Researcher: The target is a periplasmic binding protein domain-containing protein from an Acidobacteriota bacterium, possibly just one domain of it, and the binder is an antibody Fv.

Target: MICRMKRLRVVVSLITQDNDFQVEQAAAAEDAARKLGVDVEILYADSDSIQQSQQVLSFVKAKPESRPDGIILEPVGGPALPQVARAAVAENIAWVVLNRDIGYVKELRNKFSAPFFL

Starting design: VH: EVQLQQSGPELVKPGASVKISCKASGYTDDNNRFNWVKQSPEKSLEWIGEMRELILKATYNQNFKAKATLTVDQSSSTAYMQLKSLTSEDSAVYYCARLYHLYSFNGPDDPDVWGTGTTVTVSS VL: DIQMTQSPASLSASVGATVTITCRTSENAKDRLAWYQQRQGKSPQLLVYAVDNLADGVPSRFSGSGSGTQYSLKINSLQSEDVARYYCQHQDYRSVTFGGGTQLEIK

Predicted starting complex, target first:
């Protein structure tokens, strides 16, 4: 009997879809997901940290069929949603925070790769 | 089995508004993406927008932003589309659909499901 | 948004023939291209997703192919039940776009 392997599920919460940097991030996330065999859900906070918190928390509290295995957050605000992070860890959801400086690293990476920091 | 039940046909006057519904049943998750598609009498298909039930966020085709408003009632898993300022060019069949989505959770194994359509006729 | 040019607009062929419908995109569709069949009086139904994957229950006489900006739907051994309107479809993180459609008839 062959069981179907569950694909990993990752939520990627981005600041907005309205600038070139965020469009590149969404496209890169979708391309990486395809190459790794990972299911991805892209969220756009529209530069509103309260909306970002509500969207991410909705996934943390979702039914098991919709719940992610990990969340990658590009925080709208500096605190990076510490209460939502705590709720996610309590549900065994991996929590990864993207530095706002990733935009600068990506510009330099057009010449050389740079490390990814939490 | 996932099914989408749409409200019945609408006959309306120019300048009026109409609100049509799409109820999802037979699914086990709470992350429905309700898509709305217009089919003109000439059979062209135009995507109107998507309502993401879990996060309560609508995304619109720019051409429909002034025409359509998408909402959802999470408690009944019922999506709604309101069309305003109707003209004869809005006469069409409107479908709701849970479209196949390559990168969503469950990915290619998630079935593509369409409602039976709601005919909107704007009388002159 | 990506633009989809579908050809031909209409097509008539005999039972048993092989027909090909083409979809050209204004930019690389990155294999996010699907094909839909709509029979008279019915809602659209997915035939092919991600270029060349048949949806469940679709006969093997249907096949998809292509890459970049050029994609095709092929119907081998055309059957009378294949009379329908066919659409290509693209989707990405922002939008969904359909081709103009191809009406298939039997001679």
């Amino acid at each position: 009997m062959i069981c179907r392997m569950k694909r990993l599920r990752v939520v990627v919460s981005l600041i907005t879809q309205d600038n070139d940097f965020q469009v590149e991030q969404a496209a890169a996330a979708e391309d990486a997901a395809r190459k790794l065999g990972v299911d991805v859900e892209i969220l756009y906070a529209d530069s509103d940290s309260i909306q970002q918190s509500q969207q991410v928390l909705s996934f943390v509290k979702a039914k098991p069929e919709s719940r992610p295995d990990g969340i990658i957050l590009e925080p709208v605000g500096g605190p990076a949603l510490p209460q939502v992070a705590r709720a996610a860890v309590a549900e065994n959801i991996a929590w990864v925070v993207l530095n706002r400086d990733i935009g600068y690293v990506k510009e330099l990476r057009n010449k050389f790769s740079a490390p990814f920091f939490l | 089995e996932v099914q989408l039940q749409q409200s019945g046909p609408e006959l309306v006057k120019p300048g009026a508004s109409v609100k049509i519904s799409c109820k999802a049943s037979g699914y086990t998750d709470d992350n429905n993406r309700f898509n709305w598609v217009k089919q003109s009498p000439e059979k062209s298909l135009e995507w109107i927008g998507e309502m993401r039930e879990l996060i309560l966020k609508a995304t619109y085709n720019q051409n429909f932003k002034a025409k359509a408003t998408l909402t959802v009632d999470q408690s009944s898993s019922t999506a709604y589309m309101q069309l305003k300022s109707l003209t004869s060019e809005d006469s069409a069949v409107y479908y709701c659909a849970r479209l196949y989505h390559l990168y969503s959770f469950n990915g290619p194994d998630d079935p593509d499901v369409w409602g039976t359509g709601t005919t909107v006729t704007v009388s002159s | 948004d990506i633009q989809m040019t579908q050809s031909p607009a209409s097509l008539s062929a005999s039972v048993g023939a092989t027909v090909t419908i083409t979809c050209r995109t204004s930019e690389n569709a990155k294999d996010r291209l699907a094909w839909y069949q709509q029979r008279q009086g019915k809602s659209p139904q997915l035939l092919v997703y991600a270029v060349d994957n048949l949806a469940d229950g679709v006969p093997s006489r249907f096949s998809g192919s292509g890459s970049g900006t050029q994609y095709s739907l092929k119907i081998n051994s055309l059957q009378s039940e294949d009379v329908a309107r066919y659409y290509c479809q693209h989707q990405d993180y922002r939008s969904v776009t359909f081709g103009g459609g191809t009406q298939l008839e039997i001679k």

How does the antibody sit?

Modeller: All structures and binding outcomes here are computed, not measured. Numbering runs sequentially along each chain, and residues not marked heavy or light are the target's.

Heavy CDR-H3 lies along the target strand containing Asp39, Val40 and Glu41. The other heavy loops meet Glu41, the helix around Phe59, and Ser66. The light chain reaches the helix bearing Glu30.

Researcher: What does the first round, heavy Thr28→Tyr/Leu54→Tyr, do? The threonine rests against Glu65, and the leucine against Ser58, Phe59 and Ala62.

Modeller: It scores far below the starting design, which stays. No reliable pose emerges, so the contacts offer no explanation. Either ring might be too bulky.

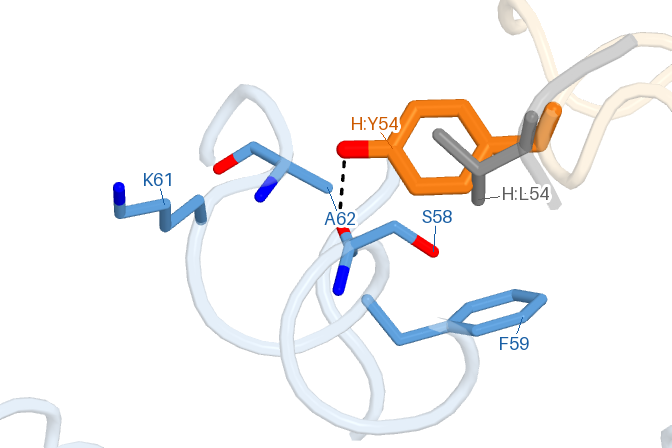
Heavy Leu54→Tyr near target Ser58, Phe59 and Ala62, with the old side chain gray, the new one orange and the target's residues blue. In every panel, a dashed line is a polar contact in that particular model; the description keeps to bonds found in a majority of the models.

Researcher: And heavy Leu54→Phe/Gly107→Ala? The leucine has those same partners, and the glycine only grazes Asp39.

Modeller: The predicted effect is negative, so both are dropped. Heavy Phe54 keeps Ser58 and Phe59 but loses Ala62, while heavy Ala107 makes no lasting contact. The pose shifts, and heavy Asp30 loses its hydrogen bonds to Lys63 and Ser66. A ring may fit poorly against this helix, though the alanine could also be responsible.

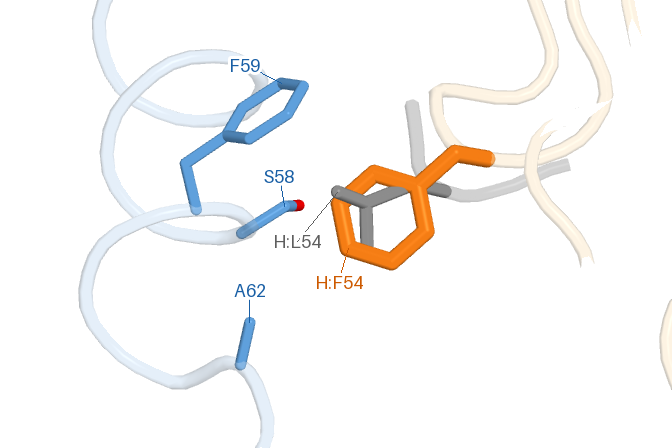
Heavy Leu54→Phe beside target Ser58, Phe59 and Ala62.

Researcher: Next is heavy Asp109→Tyr/light Arg32→Tyr. These residues form salt bridges with Arg4 and Glu30, respectively.

Modeller: The pair is predicted to be neutral and is not kept. Heavy Tyr109 packs against Arg7 and hydrogen-bonds to it, while light Tyr32 hardly reaches Glu30. The new contacts may offset the lost bridges, or those bridges may contribute little.

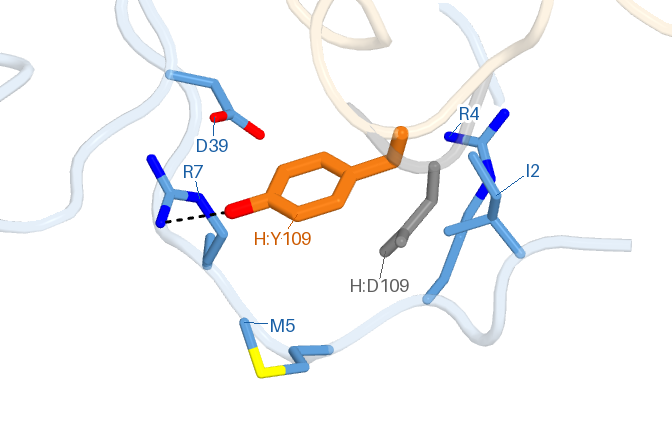
Heavy Asp109→Tyr with target Arg4, Arg7 and Asp39.

Researcher: What about heavy Asn31→Ser? The asparagine hydrogen-bonds to Glu41 and leans on Phe59.

Modeller: That mutation is expected to reduce affinity, so the asparagine stays. Serine bonds to Ser66 instead, and is probably too short to span the original partners.

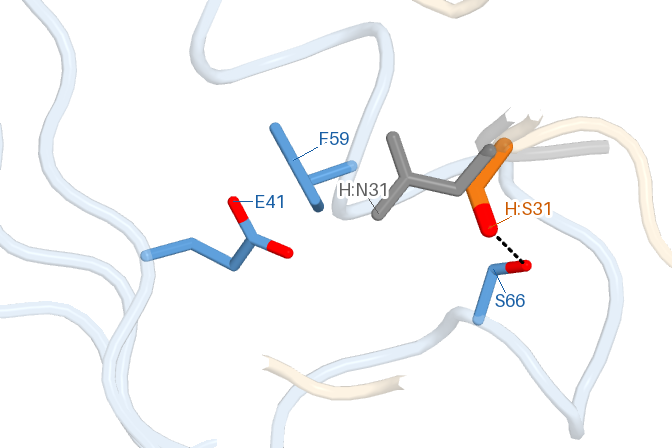
Heavy Asn31→Ser among target Glu41, Phe59 and Ser66.

Researcher: Take heavy Lys57→Gln/Pro108→Leu. The lysine bonds to the Tyr44 backbone and pairs with Asp46, while the proline has no steady partner.

Modeller: This is predicted to strengthen binding and becomes the best design so far. Heavy Gln57 keeps the backbone bond and hydrogen-bonds to Asp46 and Gln55. Heavy Leu108 brushes Arg7, and its loop gains bonds to Glu41 and the Glu65 backbone. An amide both donates and accepts hydrogen bonds, which may suit this polar patch, but replacing proline could also let the loop settle.

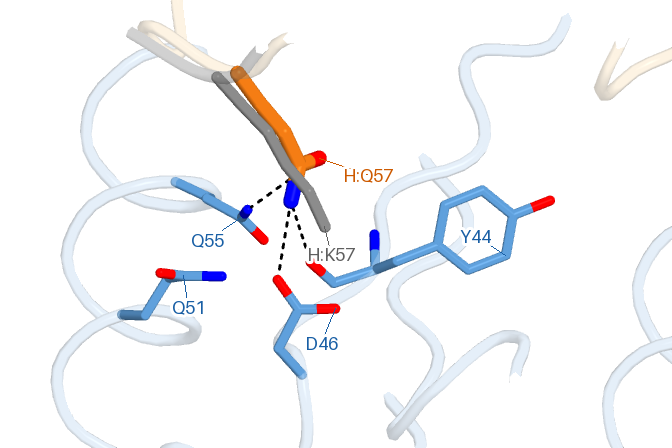
Heavy Lys57→Gln with target Tyr44, Asp46 and Gln55.

Researcher: From there, heavy Tyr103→Trp/Phe105→Glu? The tyrosine touches Arg34 and pairs backbones with Val40. The phenylalanine nestles among Arg9, Val10, Val11, Asp39, Val40, Glu41, Phe59, Ser66 and Pro68.

Modeller: The predicted effect is strongly negative, and neither is retained. Heavy Trp103 merely skims Asp39 and Val40, and heavy Glu105 finds no stable contact. A carboxylate plausibly suits a partly nonpolar pocket with acidic neighbours poorly, though the tryptophan may share the cost.

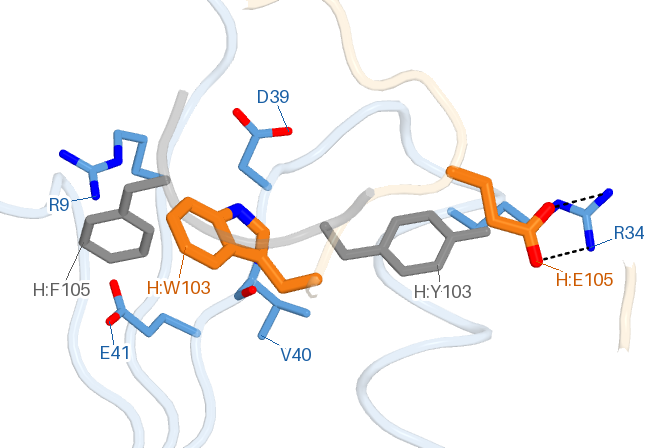
Heavy Tyr103→Trp/Phe105→Glu near target Arg34, Asp39, Val40 and Glu41, with the old binder laid onto the new pose.

Researcher: How does heavy Asp29→Ser/light Gln91→Leu fare? The aspartate now hydrogen-bonds to Ser66, and the glutamine has no regular target contact.

Modeller: It is predicted to be beneficial, and both carry forward. Heavy Ser29 preserves the bond, and light Leu91 stays off the target. Light Lys30 and light Arg32 gain salt bridges to the target's Asp31. Removing negative charge near Glu65 may help, or the leucine may reposition the light loops.

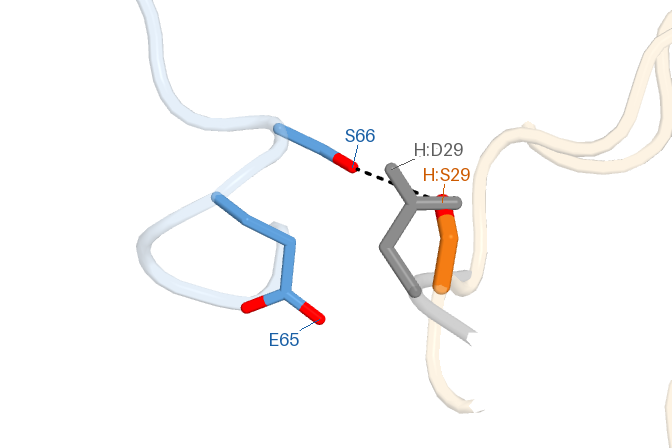
Heavy Asp29→Ser beside target Glu65 and Ser66.

Researcher: What about light Arg32→Tyr alone? The arginine now bridges to target Glu30 and Asp31, but lies near the positive Arg34.

Modeller: It scores level with the best design so far, so arginine remains. Tyrosine packs against Glu30 and Arg34. That packing, with less repulsion, perhaps balances the lost bridges.

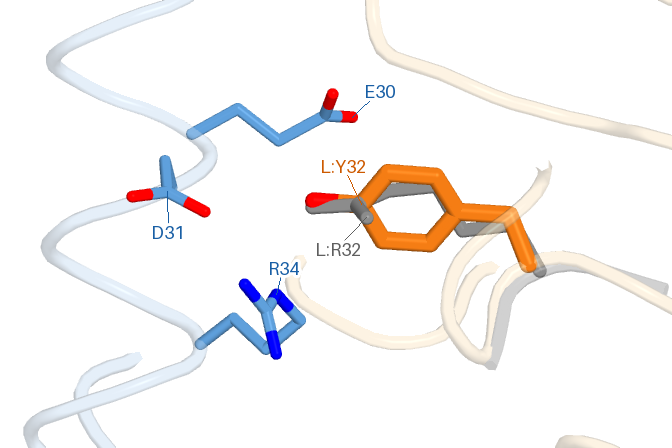
Light Arg32→Tyr with target Glu30, Asp31 and Arg34.

Researcher: And light Val51→Ile, where the valine makes no sustained contact with the target?

Modeller: It is expected to enhance affinity and joins the best design so far. Isoleucine stays off the target too, but the backbone of heavy Leu102 gains a hydrogen bond to Arg34. The effect is presumably indirect, perhaps through packing within the antibody.

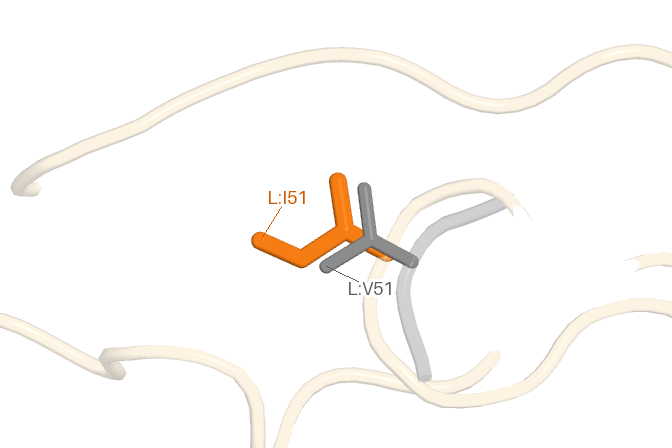
Light Val51→Ile, with no target residue close enough to be drawn.

Researcher: Consider heavy Phe105→Ile. The ring fills the pocket between Val11, Phe59 and Pro68, and the residue's backbone bonds to Glu41.

Modeller: This is predicted to weaken binding and is set aside. Isoleucine keeps the backbone bond and still touches Phe59 and Pro68, but loses Val10, Val11, Asp39 and Val40. Being hydrophobic seems insufficient without the ring's reach.

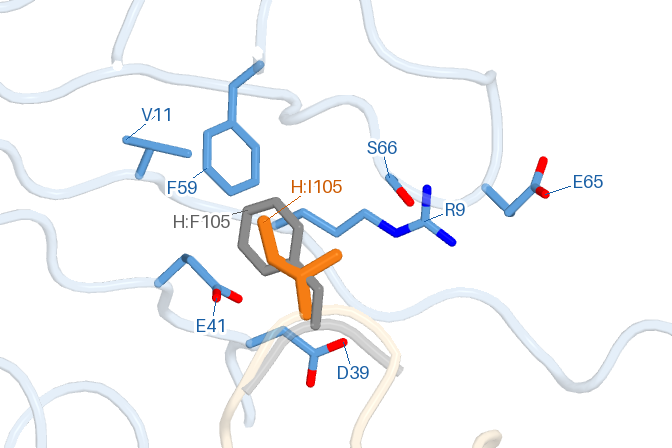
Heavy Phe105→Ile among target Arg9, Val11, Glu41 and Phe59.

Researcher: What of heavy His101→Pro? The histidine has no consistent target partner.

Modeller: Predicted affinity is about unchanged, and histidine stays. Proline grazes Glu30, heavy Leu102 lets go of Arg34, and light Tyr93 picks up Ile42. These shifts may roughly cancel.

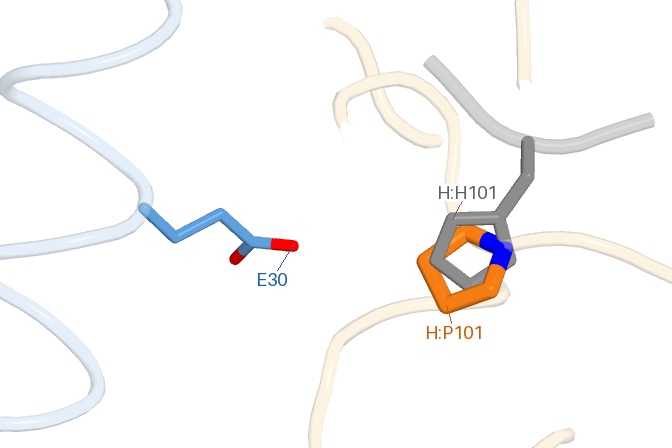
Heavy His101→Pro near target Glu30.

Researcher: And heavy Phe105→Lys, replacing the ring that sits against Val11, Phe59 and Pro68?

Modeller: It is predicted to be deleterious, so phenylalanine remains. Lysine holds no steady contact, despite the pocket's acidic residues. Burying its charge probably costs too much, and the ring's packing is gone.

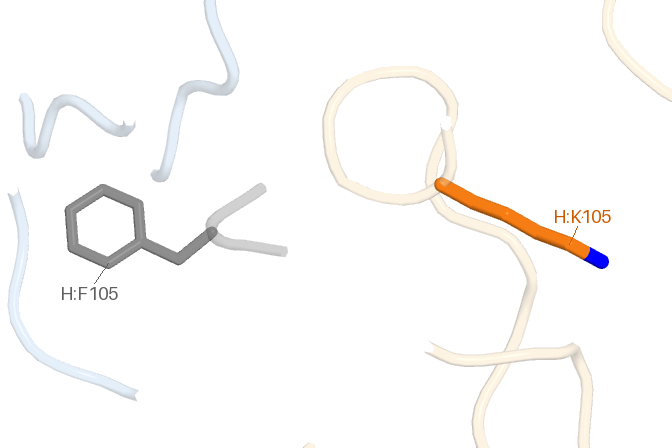
Heavy Phe105→Lys, with the old binder laid onto the new pose and no target residue close enough to be drawn.

Researcher: Next comes heavy Arg33→Asn/light Asp31→Glu. The arginine forms a salt bridge with Glu41, and the aspartate forms one with Arg34.

Modeller: A large loss of affinity is predicted, and the pair is discarded. Each replacement scarcely reaches the old partner. Asparagine lacks arginine's length and charge, while glutamate keeps the charge but may misplace it. Their separate effects are unknown.

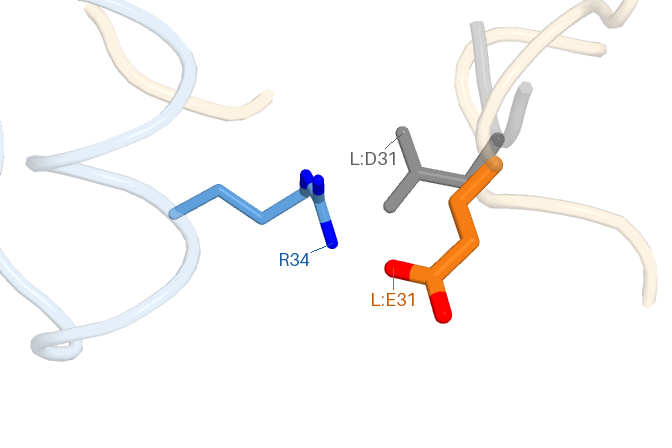
Light Asp31→Glu beside target Arg34.

Researcher: How about heavy Ile55→Leu/light Tyr93→Val? The isoleucine contacts Gln55 and Phe59. The tyrosine lies over Ala26, Ala27 and Glu30, with a backbone hydrogen bond to Glu30.

Modeller: That scores far below the best design so far, which stands. Heavy Leu55 keeps the same partners, while light Val93 touches Glu30, Ile42 and Tyr44 without the backbone bond. Heavy Gln57 loses its bond to Asp46, and heavy Leu102 leaves Arg34, suggesting a wider disturbance.

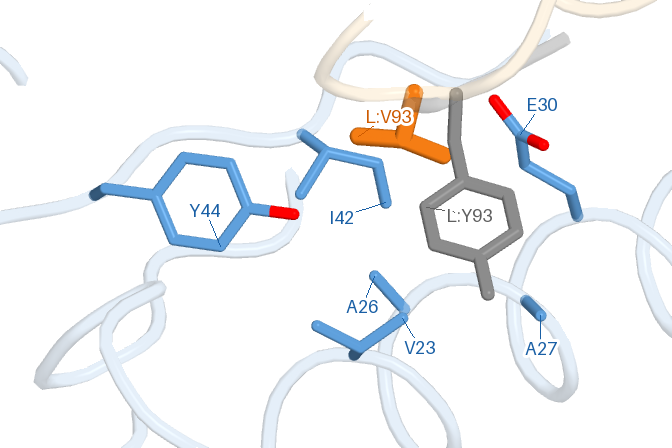
Light Tyr93→Val with target Ala26, Glu30, Ile42 and Tyr44.

Researcher: And light Tyr93→Val alone, replacing that ring over Ala26, Ala27 and Glu30?

Modeller: The predicted effect is neutral, and tyrosine is retained. Valine touches Ala26, Glu30 and Ile42 and keeps the backbone bond, so the ring seems dispensable. The previous round's drop therefore points to heavy Ile55→Leu, alone or in combination. Isoleucine's branching may matter, though the unchanged partners don't show how.

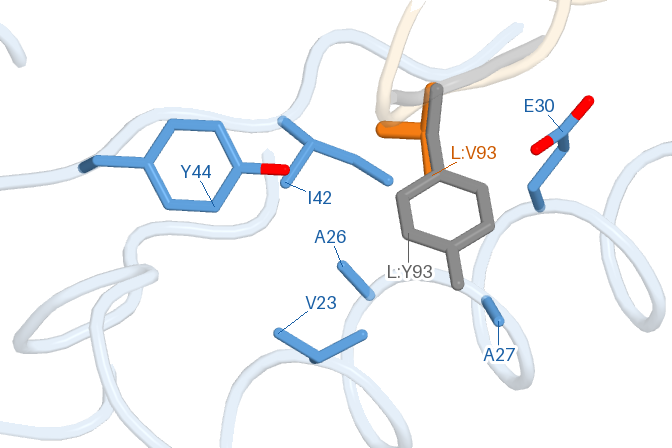
Light Tyr93→Val near target Ala26, Ala27, Glu30 and Ile42.

Researcher: Which design is best overall?

Modeller: The one carrying heavy Asp29→Ser/Lys57→Gln/Pro108→Leu and light Val51→Ile/Gln91→Leu. It scores far above the start, with a confidently predicted interface.

Final design: VH: EVQLQQSGPELVKPGASVKISCKASGYTSDNNRFNWVKQSPEKSLEWIGEMRELILQATYNQNFKAKATLTVDQSSSTAYMQLKSLTSEDSAVYYCARLYHLYSFNGLDDPDVWGTGTTVTVSS VL: DIQMTQSPASLSASVGATVTITCRTSENAKDRLAWYQQRQGKSPQLLVYAIDNLADGVPSRFSGSGSGTQYSLKINSLQSEDVARYYCQHLDYRSVTFGGGTQLEIK

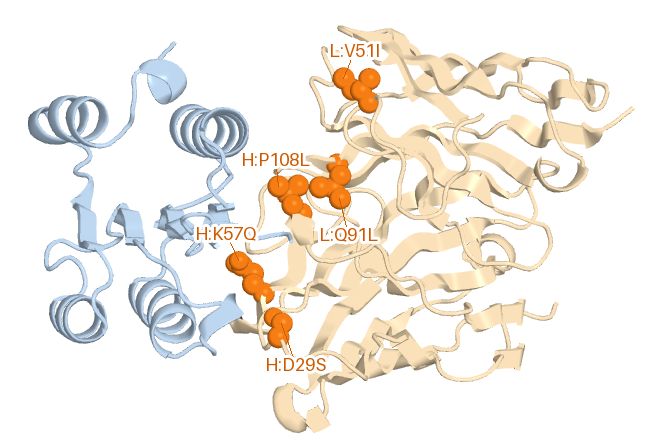
The whole final complex, with the target pale blue, the binder pale orange and side chains that differ from the start as orange spheres.

Researcher: What does this target want from a binder?

Modeller: The predictions favor phenylalanine at heavy 105, filling the pocket by Val11, Phe59 and Pro68, with heavy Tyr103 pairing backbones with Val40. Glu41 is best met by long polar or positive side chains, from heavy Asn31, Arg33 and Arg52. The Phe59 helix appears to prefer aliphatic heavy Leu54 and Ile55.

At the edges, they favor heavy Gln57 by Asp46, heavy Ser29 by Ser66, heavy Leu108 by Arg7, and light Asp31 facing Arg34, though each was changed only alongside another mutation. Away from the target, light Ile51 is predicted to help, and light Leu91 may. Light 32 and 93 and heavy 101 tolerate the replacements tried.

They argue against a charged or smaller residue at heavy 105 and against shortening heavy 31. From paired mutations, they also caution against rings at heavy 54, leucine at heavy 55 and losing heavy Arg33.